The target is small ribosomal subunit protein uS4, from Opisthokonta.

Target sequence: MTLSKMRRTARILLTLPENHPRRLLEGSAIMRRCHEYGFLDDEKDKLDYVLSLTVPDILERRLQTIVFRAGLAKSIHHARVLIQQRHIAVAKQIVTIPSFIVRVSSERHIAFADASPFGNGRPGRVKRVRRNATKKKTDGGDDE

Starting antibody Fv, with heavy (HC) and light (LC) chains each numbered sequentially: VH: EVTLKESGPALVKPTQTLTLTCTFSGFPFSKPGEAIGWIRQPPGKALEWLANIWSNGRKDYNPSLKNRLTISKDTSKNQVVLTMTNMDPVDTATYYCARWDLPNGAVWGQGTMVTVSS VL: DIQMTQSPSSLSASVGDRVTITCLASEDINGALAWYQQKPGKAPKLLIYAADKLQSGVPSRFSGSGSGTDYTLTISSLQPEDFATYYCQQYFTDVDTFGGGTKVEIK

Folding the sequences together gives this model.
Amino acid sequence: MTLSKMRRTARILLTLPENHPRRLLEGSAIMRRCHEYGFLDDEKDKLDYVLSLTVPDILERRLQTIVFRAGLAKSIHHARVLIQQRHIAVAKQIVTIPSFIVRVSSERHIAFADASPFGNGRPGRVKRVRRNATKKKTDGGDDE
Amino acid sequence: EVTLKESGPALVKPTQTLTLTCTFSGFPFSKPGEAIGWIRQPPGKALEWLANIWSNGRKDYNPSLKNRLTISKDTSKNQVVLTMTNMDPVDTATYYCARWDLPNGAVWGQGTMVTVSS
Amino acid sequence: DIQMTQSPSSLSASVGDRVTITCLASEDINGALAWYQQKPGKAPKLLIYAADKLQSGVPSRFSGSGSGTDYTLTISSLQPEDFATYYCQQYFTDVDTFGGGTKVEIK
Repeated sequence: MTLSKMRRTARILLTLPENHPRRLLEGSAIMRRCHEYGFLDDEKDKLDYVLSLTVPDILERRLQTIVFRAGLAKSIHHARVLIQQRHIAVAKQIVTIPSFIVRVSSERHIAFADASPFGNGRPGRVKRVRRNATKKKTDGGDDE
Repeated sequence: EVTLKESGPALVKPTQTLTLTCTFSGFPFSKPGEAIGWIRQPPGKALEWLANIWSNGRKDYNPSLKNRLTISKDTSKNQVVLTMTNMDPVDTATYYCARWDLPNGAVWGQGTMVTVSS
Repeated sequence: DIQMTQSPSSLSASVGDRVTITCLASEDINGALAWYQQKPGKAPKLLIYAADKLQSGVPSRFSGSGSGTDYTLTISSLQPEDFATYYCQQYFTDVDTFGGGTKVEIK
């Protein structure tokens, strides 16, 4: 759920013996969620690492940040605009929420939406206008 | 420019362990959704995926081979290493490493032929 | 595991022909499909990703289409350099699966 809830739960569980059933069960559930969303790398497999999580670690998993880091956008601001304008899909589902938290397994399925003028090598708005005027084909994705 | 190059032994005896190294350059291997994987192709046969390692360290294995495979990375050396145990003549193949990078797709190494025989 | 059935396994065609190759997934892969071209002795080369998105540097005569379980690679006008083996790959799940390949030969 939230970072503070995860840290609070981890703190409580760490007061229990390592073999305590509640710590094993709930601790593994927290660890699985942290690995699923990429808040912790898979090699960080101890509950103690949850206490070290910070707000920036969560913010790095936002769709706007992932779109920028994956190279679909030139800046985080540009990524927010693309997302809000329905140009970004995750597994062929359009996502319009820039703060959407991306699962690690979904990262490779982020692409321009099928209907987007940026997808499939099609030019953006500026390039479409220029292409129509000259009858020339160009790669898409550099409209600003 | 993104490049990948496979290295390892050309000949392995049955039951031995194969270690293959993929040396990559032109990227830091840090992007979301970025992976380096291994694919093999026996002579005249189809491609068979073996394993992926993701930039965040997540690993995925072909389920039919997962007891025999280990994948790891050392980003300080720009290397991904595949280890495959208990080699058999049926494992004779060209072994490729490849990079998957959103939205640019995949770039493959040239491959390395590994023959398993006495 | 998702099985990929690629058809035909081989075909013969002439330069200028329109060629269509199909991949059938055993379950919905939601467009997470790539197409590769492989020439003898060479590594595969990516043509199409996300079912219909053309890789940079790939000629526009190549196109991909499909959704759900049914996917198609089309070469609109076959060129001499297009005689090769073509593979599909699903990457919807954590277990990647290749099709069996389609060899495109000169008629």

The structures here are predictions, and every binding outcome is inferred from them, not measured.

## Variant 1: LC G31S, Y91F

Combining LC G31S in CDR-L1 with LC Y91F in CDR-L3 ranks far worse than the start, which remains the current lead. LC G31 grazes target K92, while LC Y91 lies against target R108 and H109 and makes a backbone hydrogen bond to H109. The variant has no reliable predicted pose, so contacts cannot show whether the added serine side chain, the missing tyrosine hydroxyl or both are responsible.

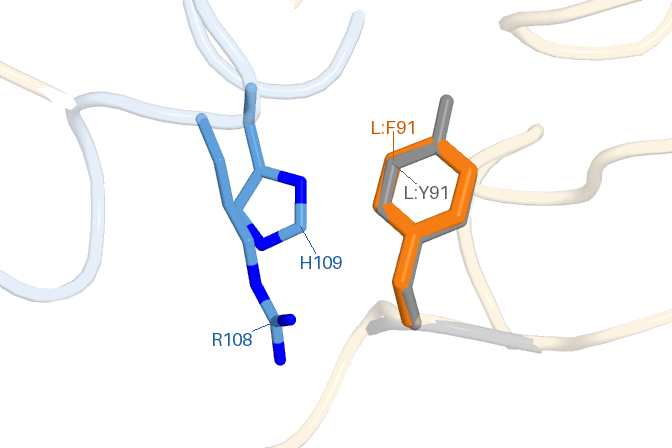
LC Y91F is overlaid on the starting pose, with the old side chain gray, the new one orange, and target R108 and H109 blue. Dashes in these pictures mark polar contacts in a single prediction; the text counts only contacts that most of the models share.

## Variant 2: LC A32V

LC A32V in CDR-L1 is predicted to be beneficial and becomes the current lead. Alanine only just reaches target H109, whereas valine rests against both H109 and target A91. Its two extra methyl groups probably fill spare room between them.

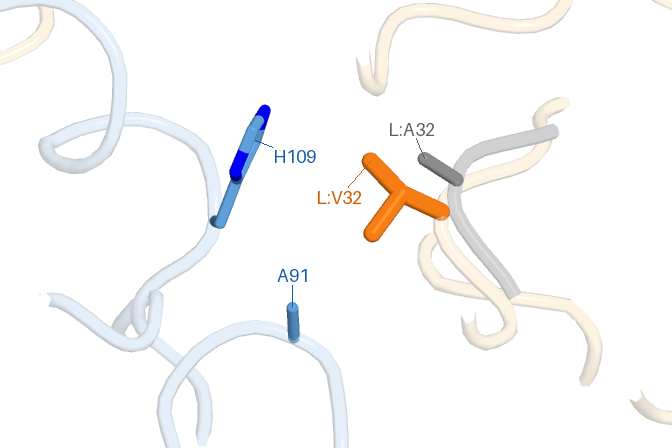
LC A32V is shown with target A91 and H109.

## Variant 3: HC R58M

HC R58M in CDR-H2 ranks worse than the current lead and is dropped. Methionine meets target D42 and V104 just as arginine does, so packing partners do not explain the result. Arginine's positive charge may matter beside the acidic D42.

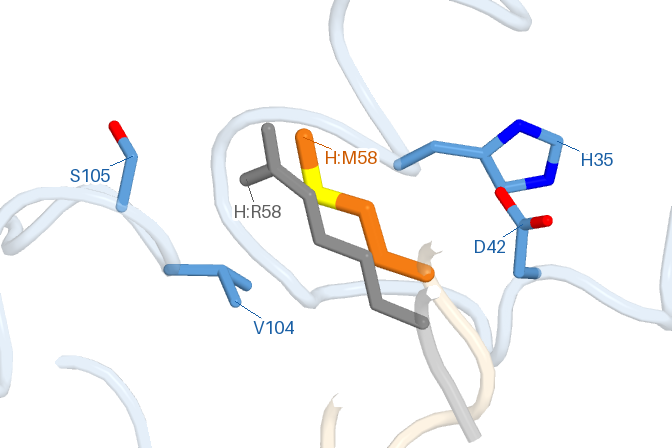
HC R58M appears with target H35, D42, V104 and S105.

## Variant 4: LC G31N

LC G31N is predicted to be strongly damaging, so glycine stays. Both residues merely brush target K92, but the pose moves. K92 loses its backbone hydrogen bond with LC A50 and its salt bridge with LC D52, and HC R58 leaves target V104. CDR-L1 may need glycine's small size or backbone freedom here, which would also fit variant 1.

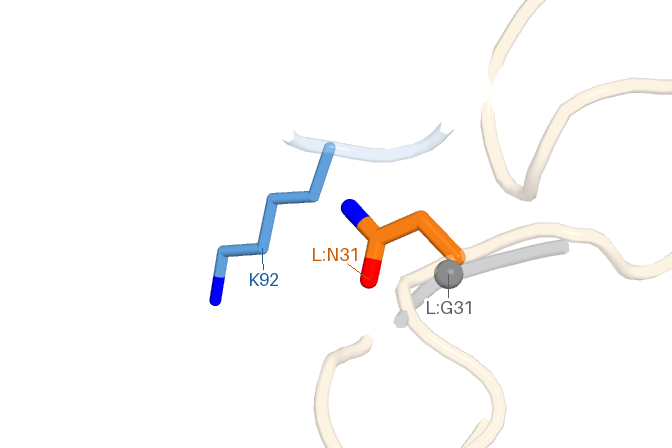
LC G31N is drawn beside target K92.

## Variant 5: HC R58G

With HC R58G, the design ranks worse and the current lead stands. Arginine's packing against target D42 and V104 dwindles to a faint contact with D42. Taken with the methionine result, this suggests that the position benefits from both reach and a charged, hydrogen-bonding tip.

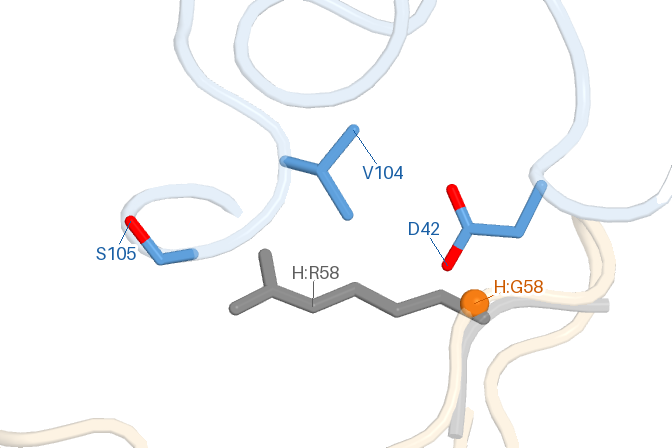
HC R58G is shown near target D42, V104 and S105.

## Variant 6: HC R58T, L102K

Pairing HC R58T with HC L102K in CDR-H3 is predicted to be highly deleterious, and neither is kept. The Fv adopts a different pose. HC 58 trades target D42 and V104 for R108, while HC 102 leaves target A70 and only skims R108. Lysine may be a poor match near that arginine, but its effect cannot be separated from the loss of HC R58.

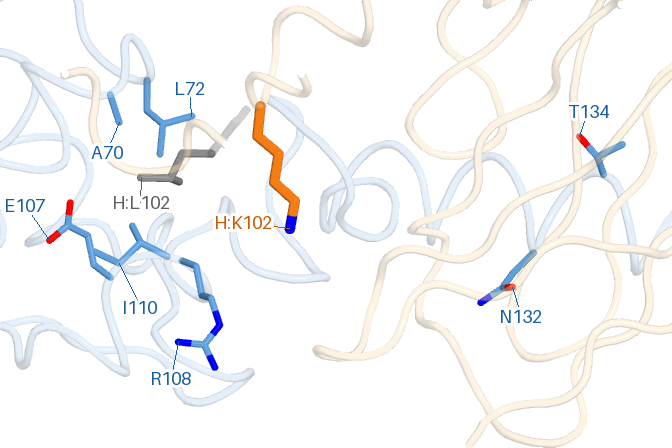
HC L102K appears among target residues including A70, L72, E107, R108 and I110.

## Variant 7: LC V32F, Y91F

LC V32F with LC Y91F ranks far worse and is set aside. LC F91 keeps tyrosine's contacts with target R108 and H109, and LC F32 adds target K92 to valine's partners. However, the pose shifts, breaking the bonds from LC A50 and D52 to K92 and from LC K53 to the target F112 backbone. A ring at LC 32 may crowd this region, though Y91F, also present in variant 1, could contribute.

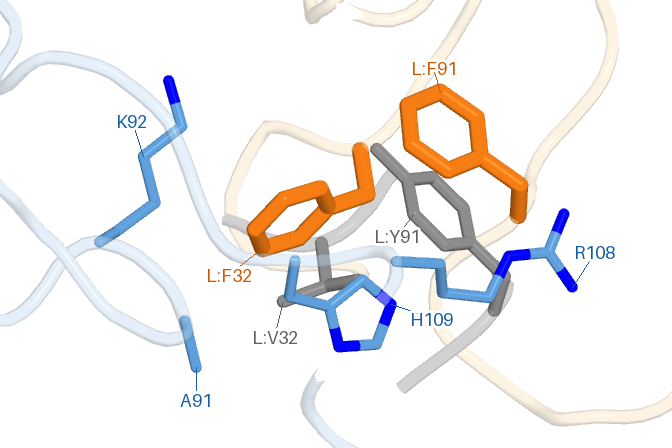
LC V32F and Y91F are shown with target A91, K92, R108 and H109.

## Variant 8: LC Y91A, T93S

Together, LC Y91A and LC T93S in CDR-L3 are predicted to be severely damaging and are not carried forward. In the current lead, LC Y91 covers target R108 and H109, and LC T93 makes a backbone hydrogen bond to R108. The variant cannot be placed on the target with confidence. Losing the aromatic ring is a plausible cause, but neither mutation is tested alone.

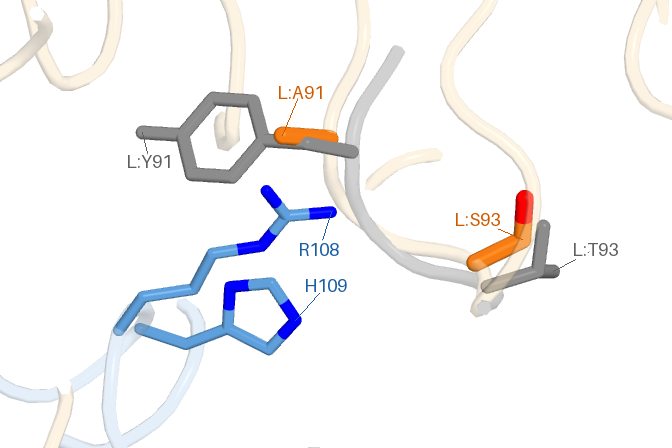
LC Y91A and T93S are drawn with target R108 and H109.

## Variant 9: HC L102V, LC K53E

HC L102V plus LC K53E in CDR-L2 ranks worse, leaving the current lead in place. HC 102 moves from target A70 to R108 and I110. LC K53 lies against target A111, hydrogen bonds to the F112 and G119 backbones and forms a salt bridge with D114. Glutamate instead packs against target N120, bonds to its backbone and brings negative charge close to D114. Repulsion there is a likely cost, although the valine's share is unknown.

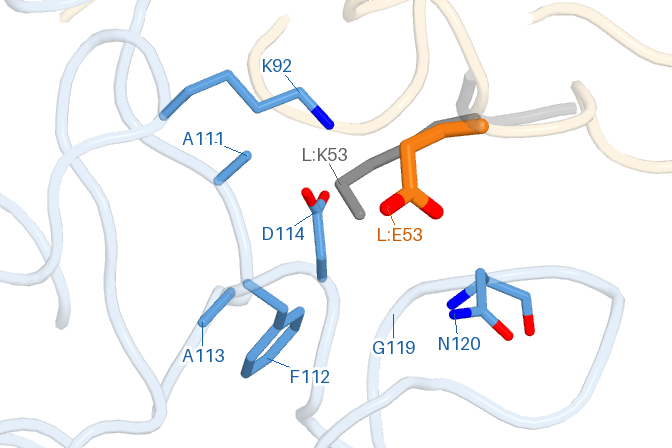
LC K53E appears with target residues including K92, F112, D114, G119 and N120.

## Variant 10: LC T93D

LC T93D is predicted to be neutral and is not adopted. Threonine and aspartate both make the backbone hydrogen bond to target R108. A main-chain contact probably depends little on which of these side chains is attached.

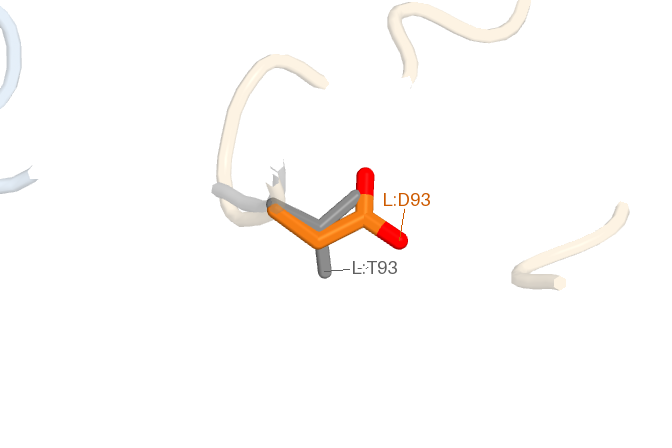
LC T93D is shown with no target residue near enough to draw.

## Variant 11: LC Y91Q

On its own, LC Y91Q ranks far worse, so tyrosine is retained. Glutamine makes only glancing contact with target R108 and H109, and the backbone hydrogen bond disappears. As the pose shifts, HC R58 loses target D42, LC V32 loses target A91 and LC K53 loses its bond to target F112. The broad, rigid ring appears to hold the Fv in position in a way that a flexible amide cannot.

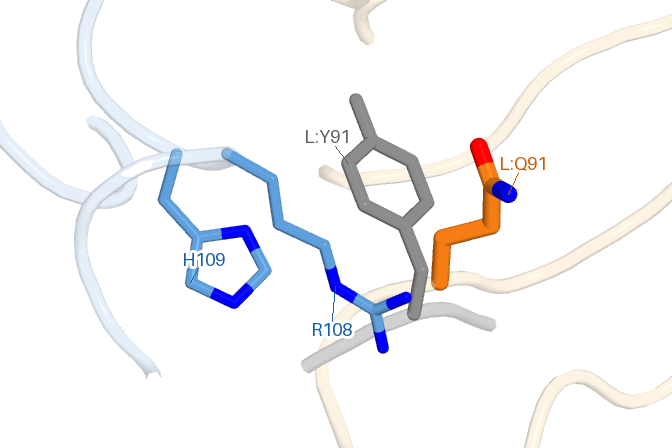
LC Y91Q is drawn beside target R108 and H109.

## Variant 12: LC Y49W, S56T

The framework mutation LC Y49W, with LC S56T in CDR-L2, is predicted to be tolerated without gain, and the current lead is unchanged. Both original residues lightly touch target R130. Tryptophan settles against target A111, while threonine has no consistent partner. The extra packing brings no evident advantage to this pair.

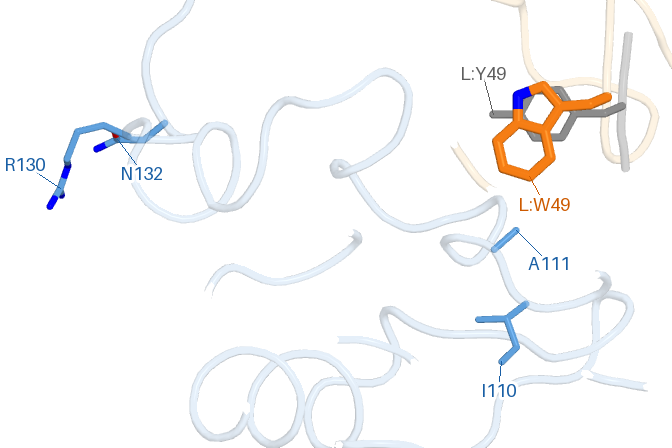
LC Y49W appears with target I110, A111, R130 and N132.

## Variant 13: HC G33A

HC G33A in CDR-H1 ranks about level with the current lead and does not replace it. Alanine preserves the backbone hydrogen bond to target E107 and adds packing against E107 and R108. Meanwhile, packing on target H109 passes from LC Y91 to LC F92. There seems to be room for a methyl group, with little net effect.

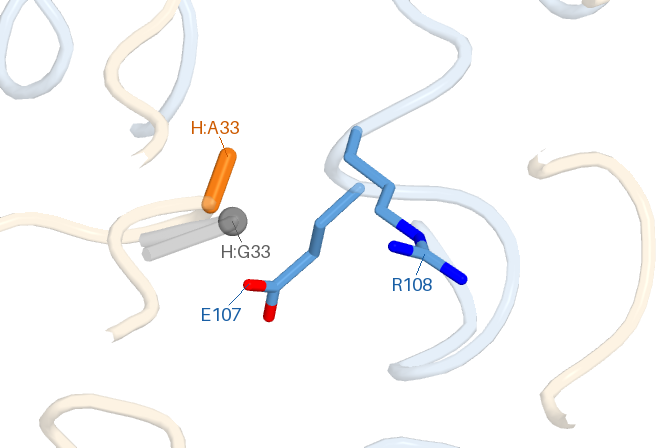
HC G33A is shown with target E107 and R108.

## Variant 14: HC A35L, P103L

HC A35L in CDR-H1 and HC P103L in CDR-H3 are jointly predicted to be advantageous, and both enter the current lead. HC A35 has no stable contact, but leucine reaches target R108. HC P103 only grazes target A70 and R130, whereas leucine sits against target G71 and L72. Both longer side chains plausibly bury more nonpolar surface, though their separate contributions are unresolved.

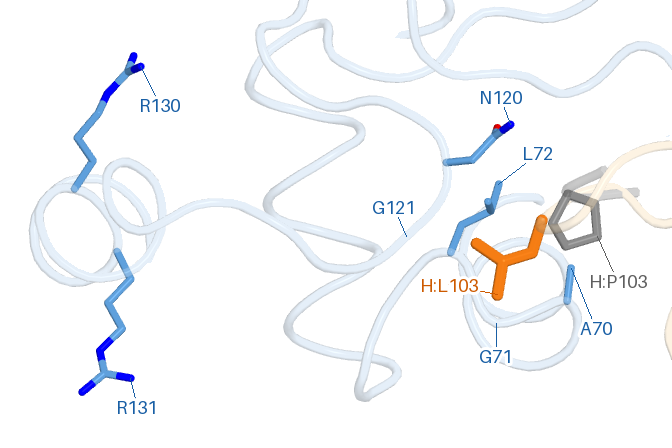
HC P103L is drawn among target residues including A70, G71, L72 and R130.

## Variant 15: HC G33A, LC N30K

Adding HC G33A with LC N30K in CDR-L1 ranks better, making this variant the current lead. HC 33 exchanges its backbone hydrogen bond to target E107 for packing on that residue. LC 30 remains in marginal contact with target A91 and K92. Elsewhere, LC F92 gains packing on target H109, and LC T93 loses its bond to target R108. These exchanges do not clearly explain the gain. G33A alone is neutral before the two leucines are added, so the benefit could come from the lysine, the changed surroundings or both.

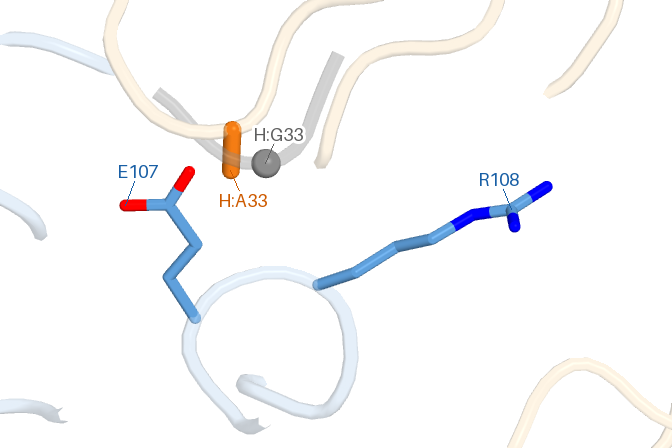
HC G33A appears beside target E107 and R108.

## Variant 16: HC W100D, L102N

The CDR-H3 pair HC W100D and HC L102N is predicted to be strongly deleterious and is discarded. HC 100 loses its slight contact with target R108. HC 102 gives up packing on target A70, R108 and I110 for a hydrogen bond to the I110 backbone. The pose shifts, separating HC P32 from target A70 and HC L103 from target G71. The loop probably needs hydrophobic bulk at one or both positions.

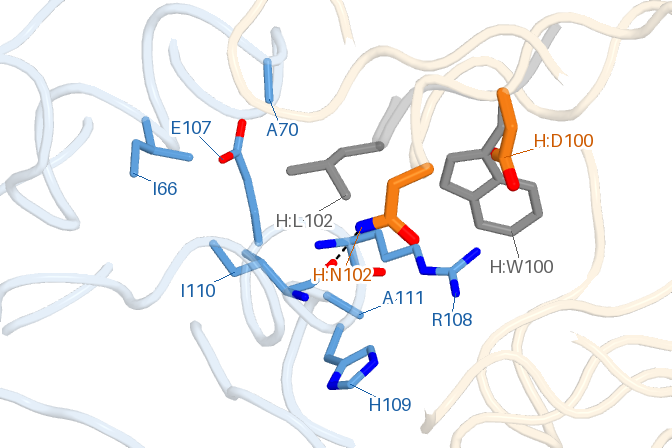
HC W100D and L102N are shown with target residues including A70, E107, R108 and I110.

## Overall best design

Variant 15 ranks far better than the start, and its interface is confidently predicted. It carries HC G33A, A35L and P103L, and LC N30K and A32V.

Final sequence: VH: EVTLKESGPALVKPTQTLTLTCTFSGFPFSKPAELIGWIRQPPGKALEWLANIWSNGRKDYNPSLKNRLTISKDTSKNQVVLTMTNMDPVDTATYYCARWDLLNGAVWGQGTMVTVSS VL: DIQMTQSPSSLSASVGDRVTITCLASEDIKGVLAWYQQKPGKAPKLLIYAADKLQSGVPSRFSGSGSGTDYTLTISSLQPEDFATYYCQQYFTDVDTFGGGTKVEIK

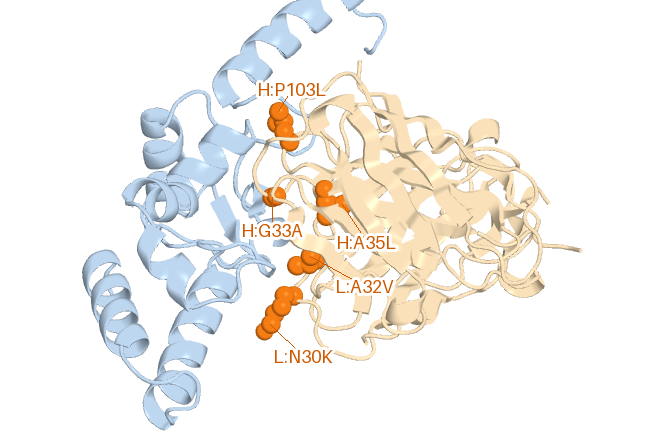
The whole complex shows the target in pale blue, the Fv in pale orange and the side chains changed from the start as orange spheres.

## What the predictions favor

The modelled interface centers on target R108 and H109. R108 is surrounded by HC L35, W54 and L102 and LC Y91, and pairs with the acidic LC D96. H109 receives backbone hydrogen bonds from LC Y91 and F92 and packing from LC V32 and F92. The predictions favor tyrosine at LC 91 and a compact hydrophobic residue at LC 32.

Across target I66 to L72, they favor nonpolar packing from HC P32, L102 and L103. Charge matching appears important elsewhere, with acidic LC D52 facing target K92 and basic LC K53 facing target D114. At HC 58, beside target V104, arginine is preferred to methionine or glycine.

The clearest mutations to avoid are LC G31N and Y91Q. A bulky ring at LC 32, phenylalanine or alanine at LC 91, an acid at LC 53 and polar residues at HC 100 or 102 are also disfavored, though only tested in pairs. LC 49, 56 and 93 appear to allow some variation.